Client: The target is pyridoxine/pyridoxamine 5'-phosphate oxidase from Vesicomyosocius okutanii.

Target sequence: MKVDLTGLRREFTQSGLNRTDLDNSPFGQFNLWFEQAQKADIIEPSAMSLATSDNNEIGIRTVLLKYFDMYGFVFFTNYNSKKSKELQSNPNVALLFPWLVLERQVKISGYVEKISMLESLKYFSSRPKASQLGSWASQQSSSLSSRKVLLSQFELMKVKFSNGKVPLPDFWGGYRVVPLKIEFWQGRENRLHDRFIYQLNKGKWRIERLAP

Starting minibinder: MSLREDRRVLARYFSAAELFAMIQIARDAGSLREALEALRELLSGSESGEAAEVVERRARSPEGLEAFLDYLEPYVRRLEALGLFFS

Co-folded model of the target and the binder:
């Protein structure tokens, strides 16, 4: 059976993006757009698609951005997951933030670095106890979980660590996506979308306008 | 502070799975006092007090807490449907 989706196309309504509006830093520009996404009716502005490869297949899934700075974009995961195994084989990645309500996309190309155990411990230790317990109770992407299984695992971890610090699990930690290219895409009428790319060159970011 | 903003504060610190567990623990408590005590323990160790402030503000009455938990539940379900329950 064929499902035809051609009639579902939206017309873009935004006024556009001009070069003079851009921050000199892509991180400043991303922060501005992220703040605007938070104010918009977007259920999870931090949700991003992460594309990975093991040099044979390409994998993609949605993950949540936990923080970013001038060094990159950080997410946390189970190190035993399929995505983590792909990253160990090939560190090159792409990220996509699909802020469709604003007719915007941010695309990031770069490579990952595994956050050191010390850095993961600092982040983990800064989290509230429920977040730490959740890291222990969570299942890998390969597990089938029901809400009852999760709740029982969470309660077990709560009891297990009731009288002490919650330790960093060996299987849990972060990856930093170190950006080499960051593209800001703004929809507008007549499909003449505005596209600007920041590219890192000798420690400095250069901005170029791309064709629609 | 709006419910949407309070949810976004909690989302900085907790996954959908962790919020689900916190909701169930709070609802299983026998009183507002017991729910707040349980939530305070789960918030312990935070470097940011803003998540604790949200819970304190919303848990000033049983009705306030229940309304906030009811507000969080659809968000948790949406993240679960997107495969983001454990993210």
């Amino acid at each position: 059976m064929k499902v035809d989706l051609t009639g579902l196309r939206r017309e873009f309504t935004q006024s556009g993006l001009n070069r003079t509006d851009l921050d000199n830093s892509p991180f400043g520009q991303f922060n501005l757009w992220f703040e605007q996404a938070q104010k918009a009716d977007i259920i999870e502005p931090s949700a991003m698609s992460l594309a990975t490869s093991d040099n044979n297949e390409i994998g993609i899934r949605t993950v949540l951005l936990k923080y970013f700075d001038m060094y990159g974009f950080v997410f946390f995961t189970n190190y035993n997951s399929k995505k983590s195994k792909e990253l160990q084989s090939n560190p090159n990645v792409a990220l996509l933030f699909p802020w469709l309500v604003l007719e915007r996309q941010v695309k990031i190309s770069g490579y990952v670095e595994k956050i050191s155990m010390l850095e993961s411990l600092k982040y983990f230790s800064s989290r509230p106890k429920a977040s730490q317990l959740g890291s222990w109770a969570s299942q890998q992407s390969s597990s089938l979980s029901s809400r009852k299984v999760l709740l029982s695992q969470f309660e077990l971890m709560k009891v297990k660590f009731s009288n002490g610090k919650v330790p960093l699990p060996d299987f849990w930690g972060g990856y930093r996506v170190v950006p080499l290219k960051i593209e800001f895409w703004q929809g507008r009428e007549n499909r003449l979308h505005d596209r600007f790319i920041y590219q890192l060159n000798k420690g400095k970011w250069r901005i170029e306008r791309l064709a629609p | 502070m709006s419910l949407r903003e309070d949810r976004r504060v909690l989302a900085r610190y907790f996954s959908a799975a962790e919020l689900f567990a916190m909701i169930q623990i709070a609802r299983d408590a026998g009183s507002l006092r017991e729910a707040l005590e349980a939530l305070r323990e789960l918030l312990s160790g935070s470097e940011s007090g803003e998540a604790a402030e949200v819970v304190e503000r919303r848990a000033r009455s049983p009705e306030g807490l229940e309304a906030f938990l009811d507000y969080l539940e659809p968000y948790v379900r949406r993240l679960e449907a997107l495969g983001l329950f454990f993210s």

Consultant: Every structure and binding effect here is computed rather than measured, however plausible it seems.

Client: What does changing the binder's leucine 42 to arginine do? In helix 3, it rests against target Ala130 and Phe154 and shares backbone hydrogen bonds with Lys129 and Ala130.

Consultant: This mutant is expected to be a weaker binder, so the starting design remains the baseline. Arg42 keeps the Ala130 contact and forms a salt bridge with target Glu155, but loses Phe154 and the backbone bonds. Binder Arg12 and Tyr13 also lose their bonds to target Arg127. New charge pairs probably cannot repay the disturbed fit.

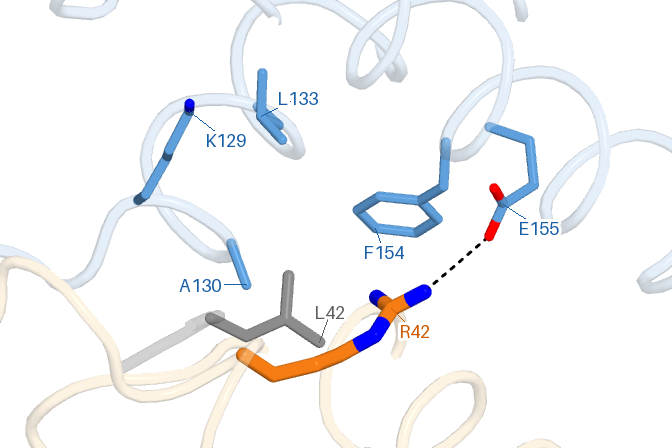
Leucine 42 to arginine near target Lys129, Ala130, Phe154 and Glu155, with the old side chain gray, the new one orange and target residues blue. These views use one predicted model apiece and draw its polar contacts as dashes; the text counts only contacts that most of the models share.

Client: What about proline 62 to glutamate, in helix 5, where it has no lasting target contact?

Consultant: It is slightly superior by the score and becomes the baseline. Glu62 makes no steady contact either, so the interface offers no explanation. Glutamate may suit the binder's helix better.

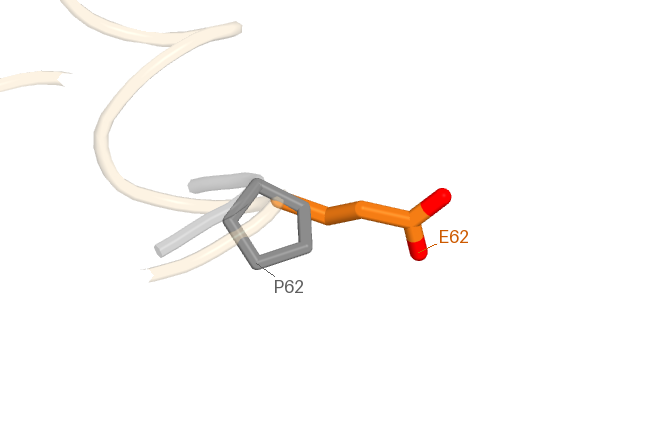
Proline 62 to glutamate, with no target residue close enough to show.

Client: And glutamate 47 to isoleucine? This loop residue touches target Ser126, and their backbones share a hydrogen bond.

Consultant: That is expected to hurt, and it is dropped. Ile47 still touches Ser126 but lacks the bond, and binder Leu42 loses its backbone bond to target Lys129. A branched side chain may bend the loop unfavorably.

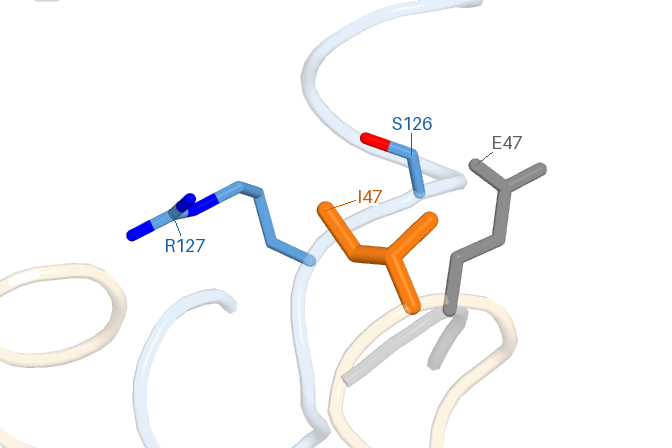
Glutamate 47 to isoleucine beside target Ser126 and Arg127.

Client: In helix 2, binder Ile25 lies against target Phe154 and Glu155. How does isoleucine 25 to arginine fare?

Consultant: It is predicted to destabilize the complex greatly, so the baseline stands. Arg25 pairs with Glu155 but sits near the positive target Lys158, and both it and binder Ala21 are out of contact with Phe154. Lost hydrophobic packing and charge repulsion probably outweigh the salt bridge.

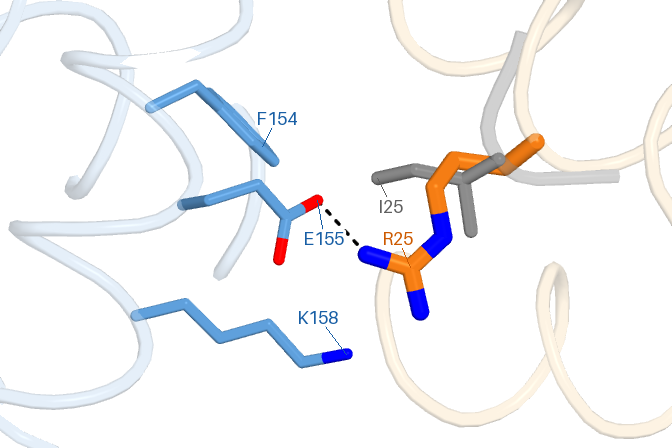
Isoleucine 25 to arginine among target Phe154, Glu155 and Lys158.

Client: What of serine 15 to threonine, a loop position with no consistent target partner?

Consultant: The two are about level by the score, and serine stays. Thr15 only grazes target Lys66, so its extra methyl group seems to add little.

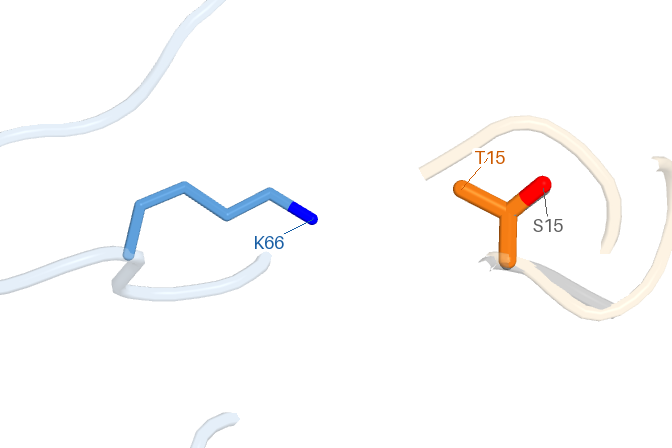
Serine 15 to threonine near target Lys66.

Client: Binder Glu41, in helix 3, forms a salt bridge with target Lys129. What happens with glutamate 41 to aspartate?

Consultant: Predicted binding hardly moves, and the baseline is kept. Asp41 retains the bridge and also rests against Lys129, suggesting that either acid can reach it.

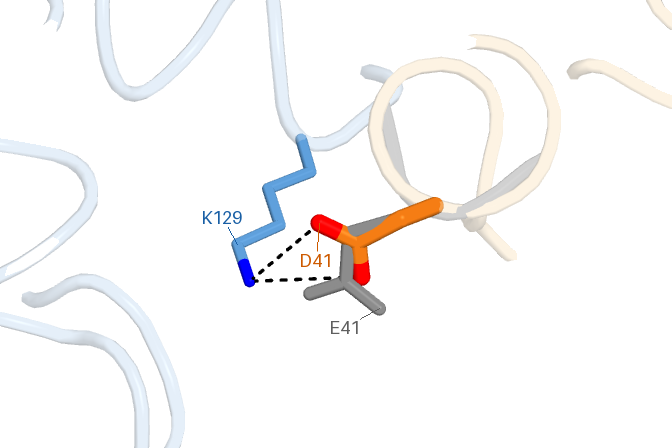
Glutamate 41 to aspartate beside target Lys129.

Client: And glutamine 24 to glutamate, where helix 2 meets target Leu151?

Consultant: It is expected neither to help nor to hurt, and is not adopted. Glu24 still lies against Leu151, a contact that probably depends more on shape than on charge.

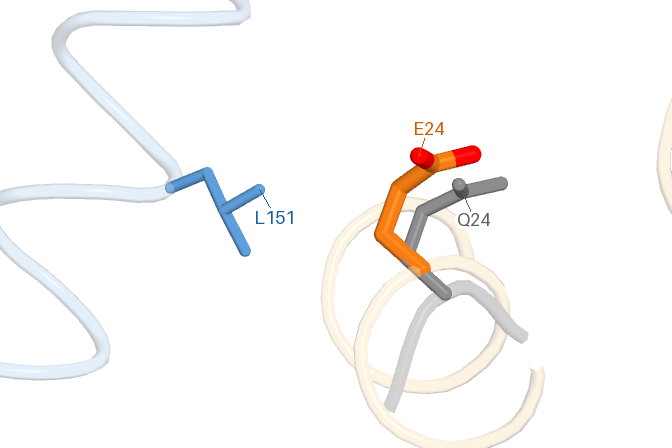
Glutamine 24 to glutamate beside target Leu151.

Client: Consider methionine 22 to leucine, glutamate 41 to aspartate, serine 46 to glutamate and serine 87 to alanine together. Met22 in helix 2 touches target Ala130, Glu41 pairs with target Lys129, and loop residue Ser46 touches target Pro128. The terminal Ser87 meets target Leu64 and bonds through its backbone to target Lys66.

Consultant: This mutant is expected to be a stronger binder, and all four replacements enter the baseline. Leu22, Asp41 and Ala87 keep Ala130, Lys129 and Leu64 respectively, though the Lys66 bond goes and Glu46 has no steady partner. Binder Leu84 gains contact with target Glu44. Leucine and alanine may suit their nonpolar neighbors, but no single replacement can be credited.

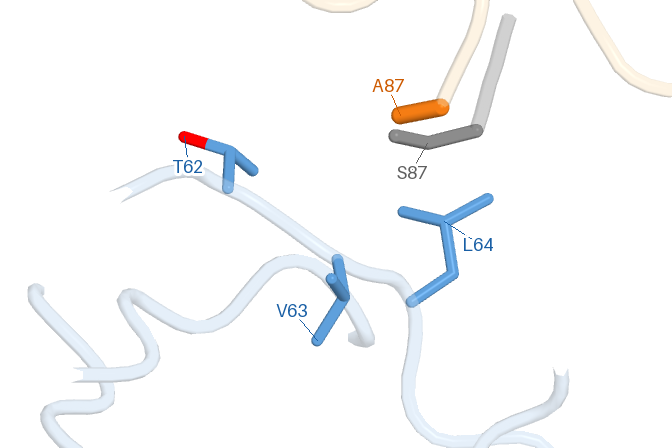
Serine 87 to alanine near target Thr62, Val63 and Leu64.

Client: What if we then return aspartate 41 to glutamate? The aspartate both touches target Lys129 and pairs with its charge.

Consultant: Binding is about as likely, by the model, so Asp41 stays. Glu41 keeps the salt bridge, which suggests that the preceding gain comes from among the other three replacements.

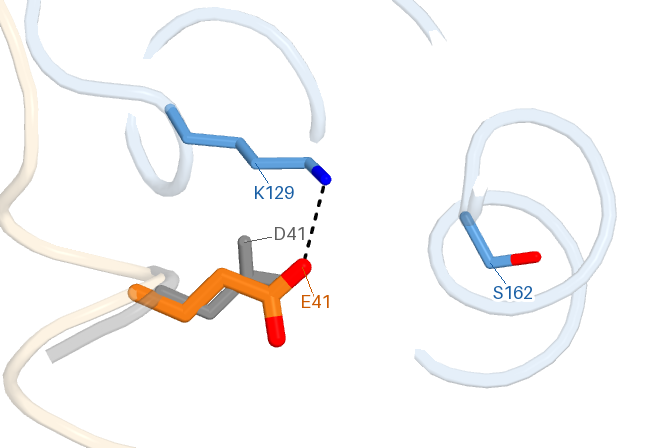
Aspartate 41 to glutamate with target Lys129 and Ser162.

Client: How about leucine 43 to valine? This helix 3 residue only brushes target Pro128.

Consultant: It is predicted to stabilize the complex and joins the baseline. Val43 touches Pro128 just as lightly, so the contacts do not explain the gain. The smaller side chain might fit better within the binder.

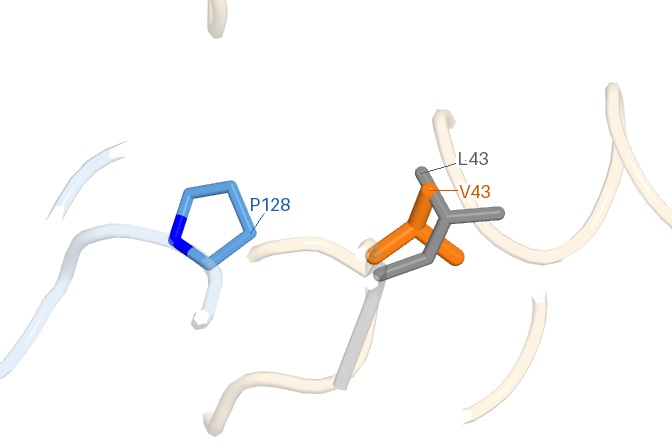
Leucine 43 to valine near target Pro128.

Client: On this baseline, binder Ser15 still lacks a steady partner. What does serine 15 to threonine do here?

Consultant: Expected binding is again essentially unchanged, and serine is retained. Thr15 has no lasting contact, which probably explains the indifference.

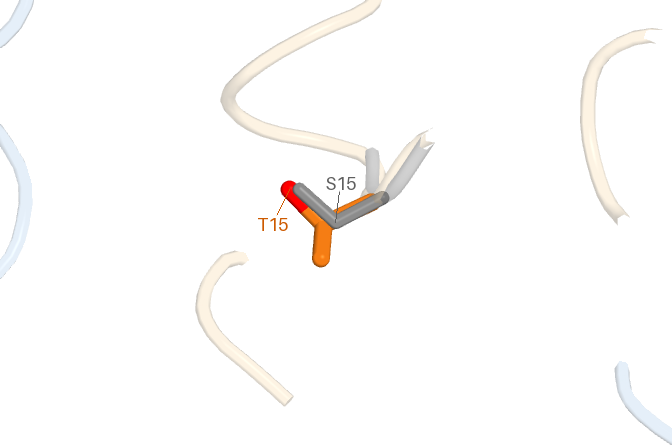
Serine 15 to threonine, with no target residue within drawing range.

Client: Take arginine 12 to glutamine, phenylalanine 14 to tryptophan, leucine 84 to asparagine and phenylalanine 86 to serine. Arg12 in helix 1 bonds through its backbone to target Arg127, and loop residue Phe14 covers target Pro128, Ala130 and Ser131. In the binder's tail, Leu84 touches target Glu44 and Thr62, while Phe86 touches target Ser146 and Leu150.

Consultant: The mutant is far less likely to bind, by the model, and is discarded. It cannot be placed reliably on the target, so its contacts are unknown. Tryptophan may crowd its site and a polar tail may lose packing, but these effects cannot be separated.

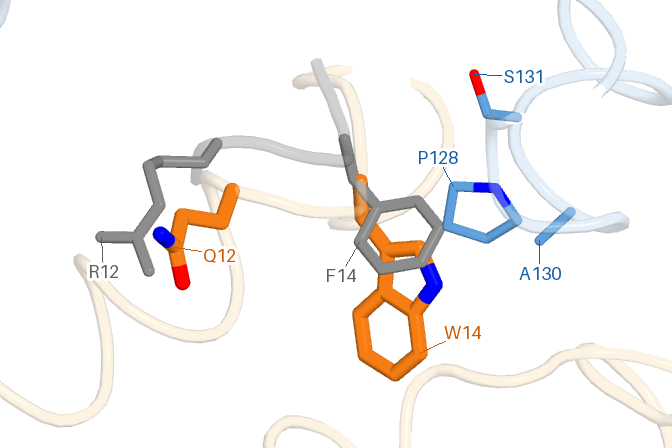
Phenylalanine 14 to tryptophan and arginine 12 to glutamine near target Pro128, Ala130 and Ser131.

Client: What about valine 43 to phenylalanine, tyrosine 75 to valine, leucine 79 to tryptophan and glutamate 80 to tryptophan? Val43 grazes target Pro128. In helix 5, Tyr75 and Leu79 rest on target Ile43, and Glu80 pairs with target Arg147.

Consultant: That combination is far inferior by the score, leaving the baseline in place. No trustworthy bound arrangement emerges. Added aromatic bulk and removal of the acid facing Arg147 are plausible causes, though neither is isolated.

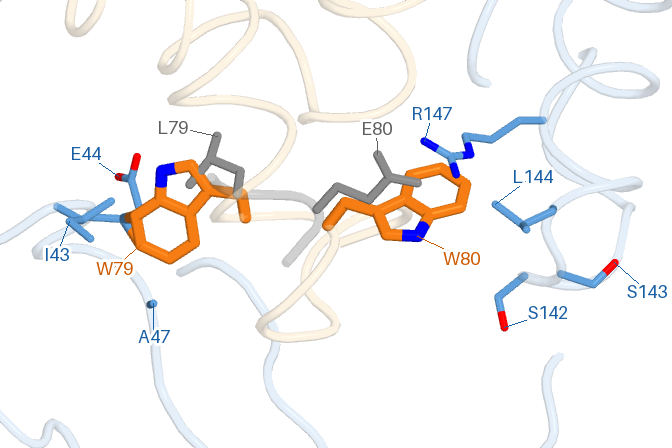
Leucine 79 to tryptophan and glutamate 80 to tryptophan with target Ile43, Glu44 and Arg147.

Client: Binder Glu47 now only skims target Ser126. What follows from glutamate 47 to arginine?

Consultant: The complex is predicted to be about as stable, and glutamate stays. Arg47 skims Ser126 too. Charge seems to matter little here, so isoleucine's penalty on an earlier baseline may reflect its branching or nonpolar character.

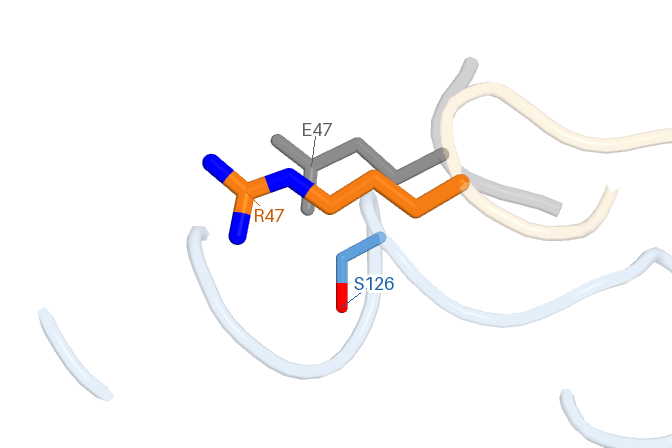
Glutamate 47 to arginine near target Ser126.

Client: Suppose we combine arginine 4 to glutamate, serine 44 to arginine, serine 48 to leucine and leucine 79 to valine. Arg4 in helix 1 brushes target Asp41, and Leu79 touches target Ile43. In the loop after helix 3, Ser44 shares a backbone bond with target Lys129, and Ser48 meets target Pro128.

Consultant: This is expected to hurt badly, and none of it is kept. The binder's placement is too uncertain to assign contacts. Larger residues may distort the loop, or the new glutamate may repel target Asp41, but any of the four could contribute.

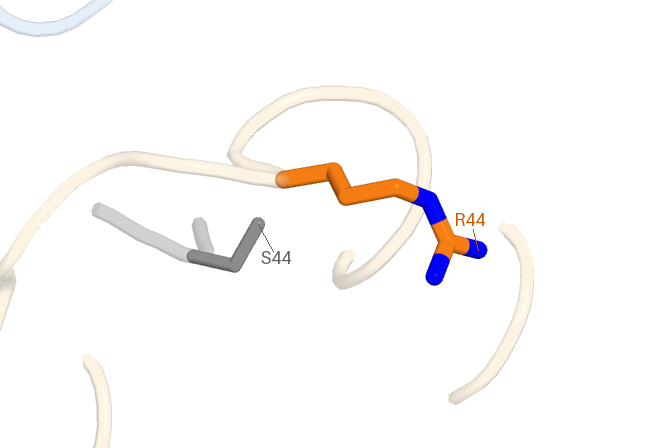
Serine 44 to arginine, with the old binder overlaid on the new pose and no target residue near enough to show.

Client: And tyrosine 75 to arginine alone, where helix 5 leans on target Ile43?

Consultant: It roughly ties with the baseline by the score, so tyrosine remains. Arg75 hydrogen-bonds to the Ile43 backbone and forms a salt bridge with target Glu44. These polar contacts may simply offset the lost ring packing.

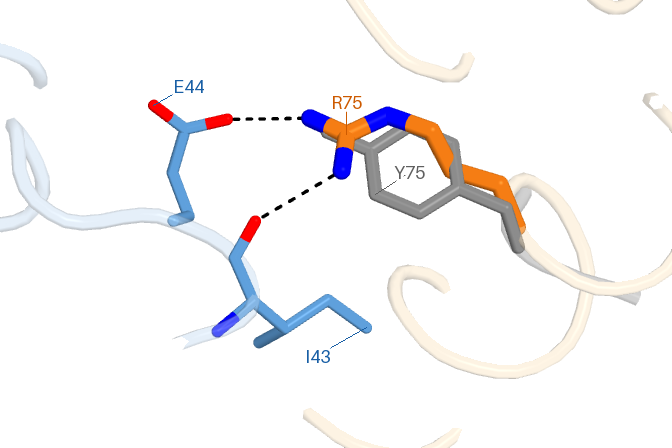
Tyrosine 75 to arginine beside target Ile43 and Glu44.

Client: What does serine 48 to valine do, at the loop position touching target Pro128?

Consultant: It makes binding less likely, by the model, and is set aside. Val48 has no steady target contact, and binder Phe86 loses target Leu150. A small polar residue probably suits this loop better than a branched nonpolar one.

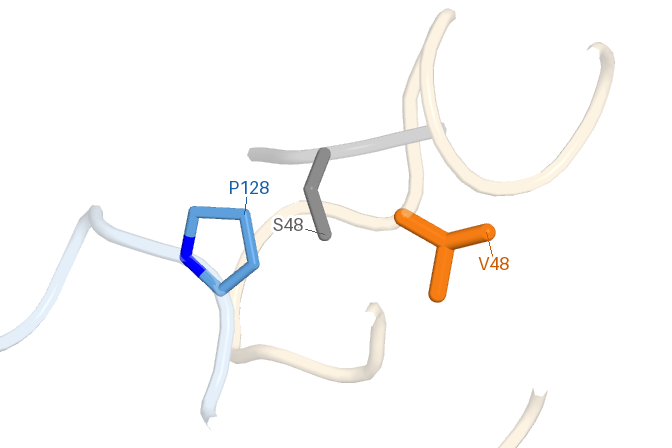
Serine 48 to valine near target Pro128.

Client: Which design comes out best overall?

Consultant: The one carrying methionine 22 to leucine, glutamate 41 to aspartate, leucine 43 to valine, serine 46 to glutamate, proline 62 to glutamate and serine 87 to alanine. It is far superior to the start by the score, and its interface is predicted with confidence.

Final sequence: MSLREDRRVLARYFSAAELFALIQIARDAGSLREALEALRDLVSGEESGEAAEVVERRARSEEGLEAFLDYLEPYVRRLEALGLFFA

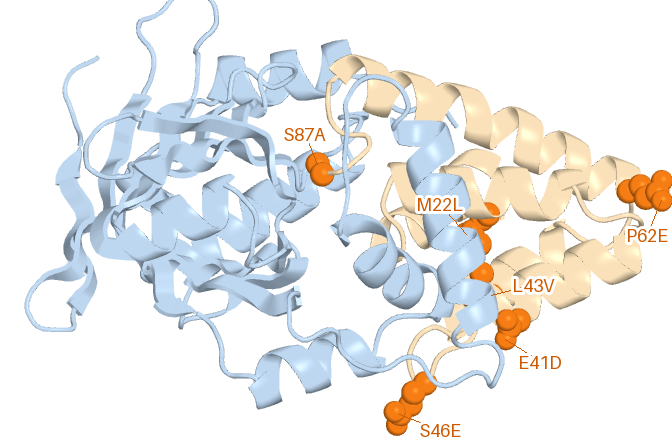
The whole final complex, with the target pale blue, the binder pale orange and side chains that differ from the start as orange spheres.

Client: So what does this target want from a binder?

Consultant: The predictions favor a close fit along target Arg127 to Ser131, with backbone hydrogen bonds from binder positions 12, 13, 42 and 44 and nonpolar packing from binder Phe14 and Leu22. Either acid serves at binder position 41, opposite target Lys129. Nearby in the binder, valine is preferred to leucine at 43, and serine to valine at 48.

They also favor hydrophobic side chains at binder positions 25 and 42, covering target Phe154. In the best model, binder Phe85 and Phe86 cover target Leu150, binder Tyr75 and Leu79 rest on target Ile43, and binder Glu80 pairs with target Arg147. Of those five binder positions, only 75 is varied alone, and it tolerates arginine.

The predictions argue against trading Phe154 packing for a salt bridge to target Glu155, and against branched nonpolar residues at binder positions 47 and 48. Several drastic changes of size or polarity at once are also disfavored. The predicted gains come with replacements that leave the central contacts intact, some at positions that hardly meet the target.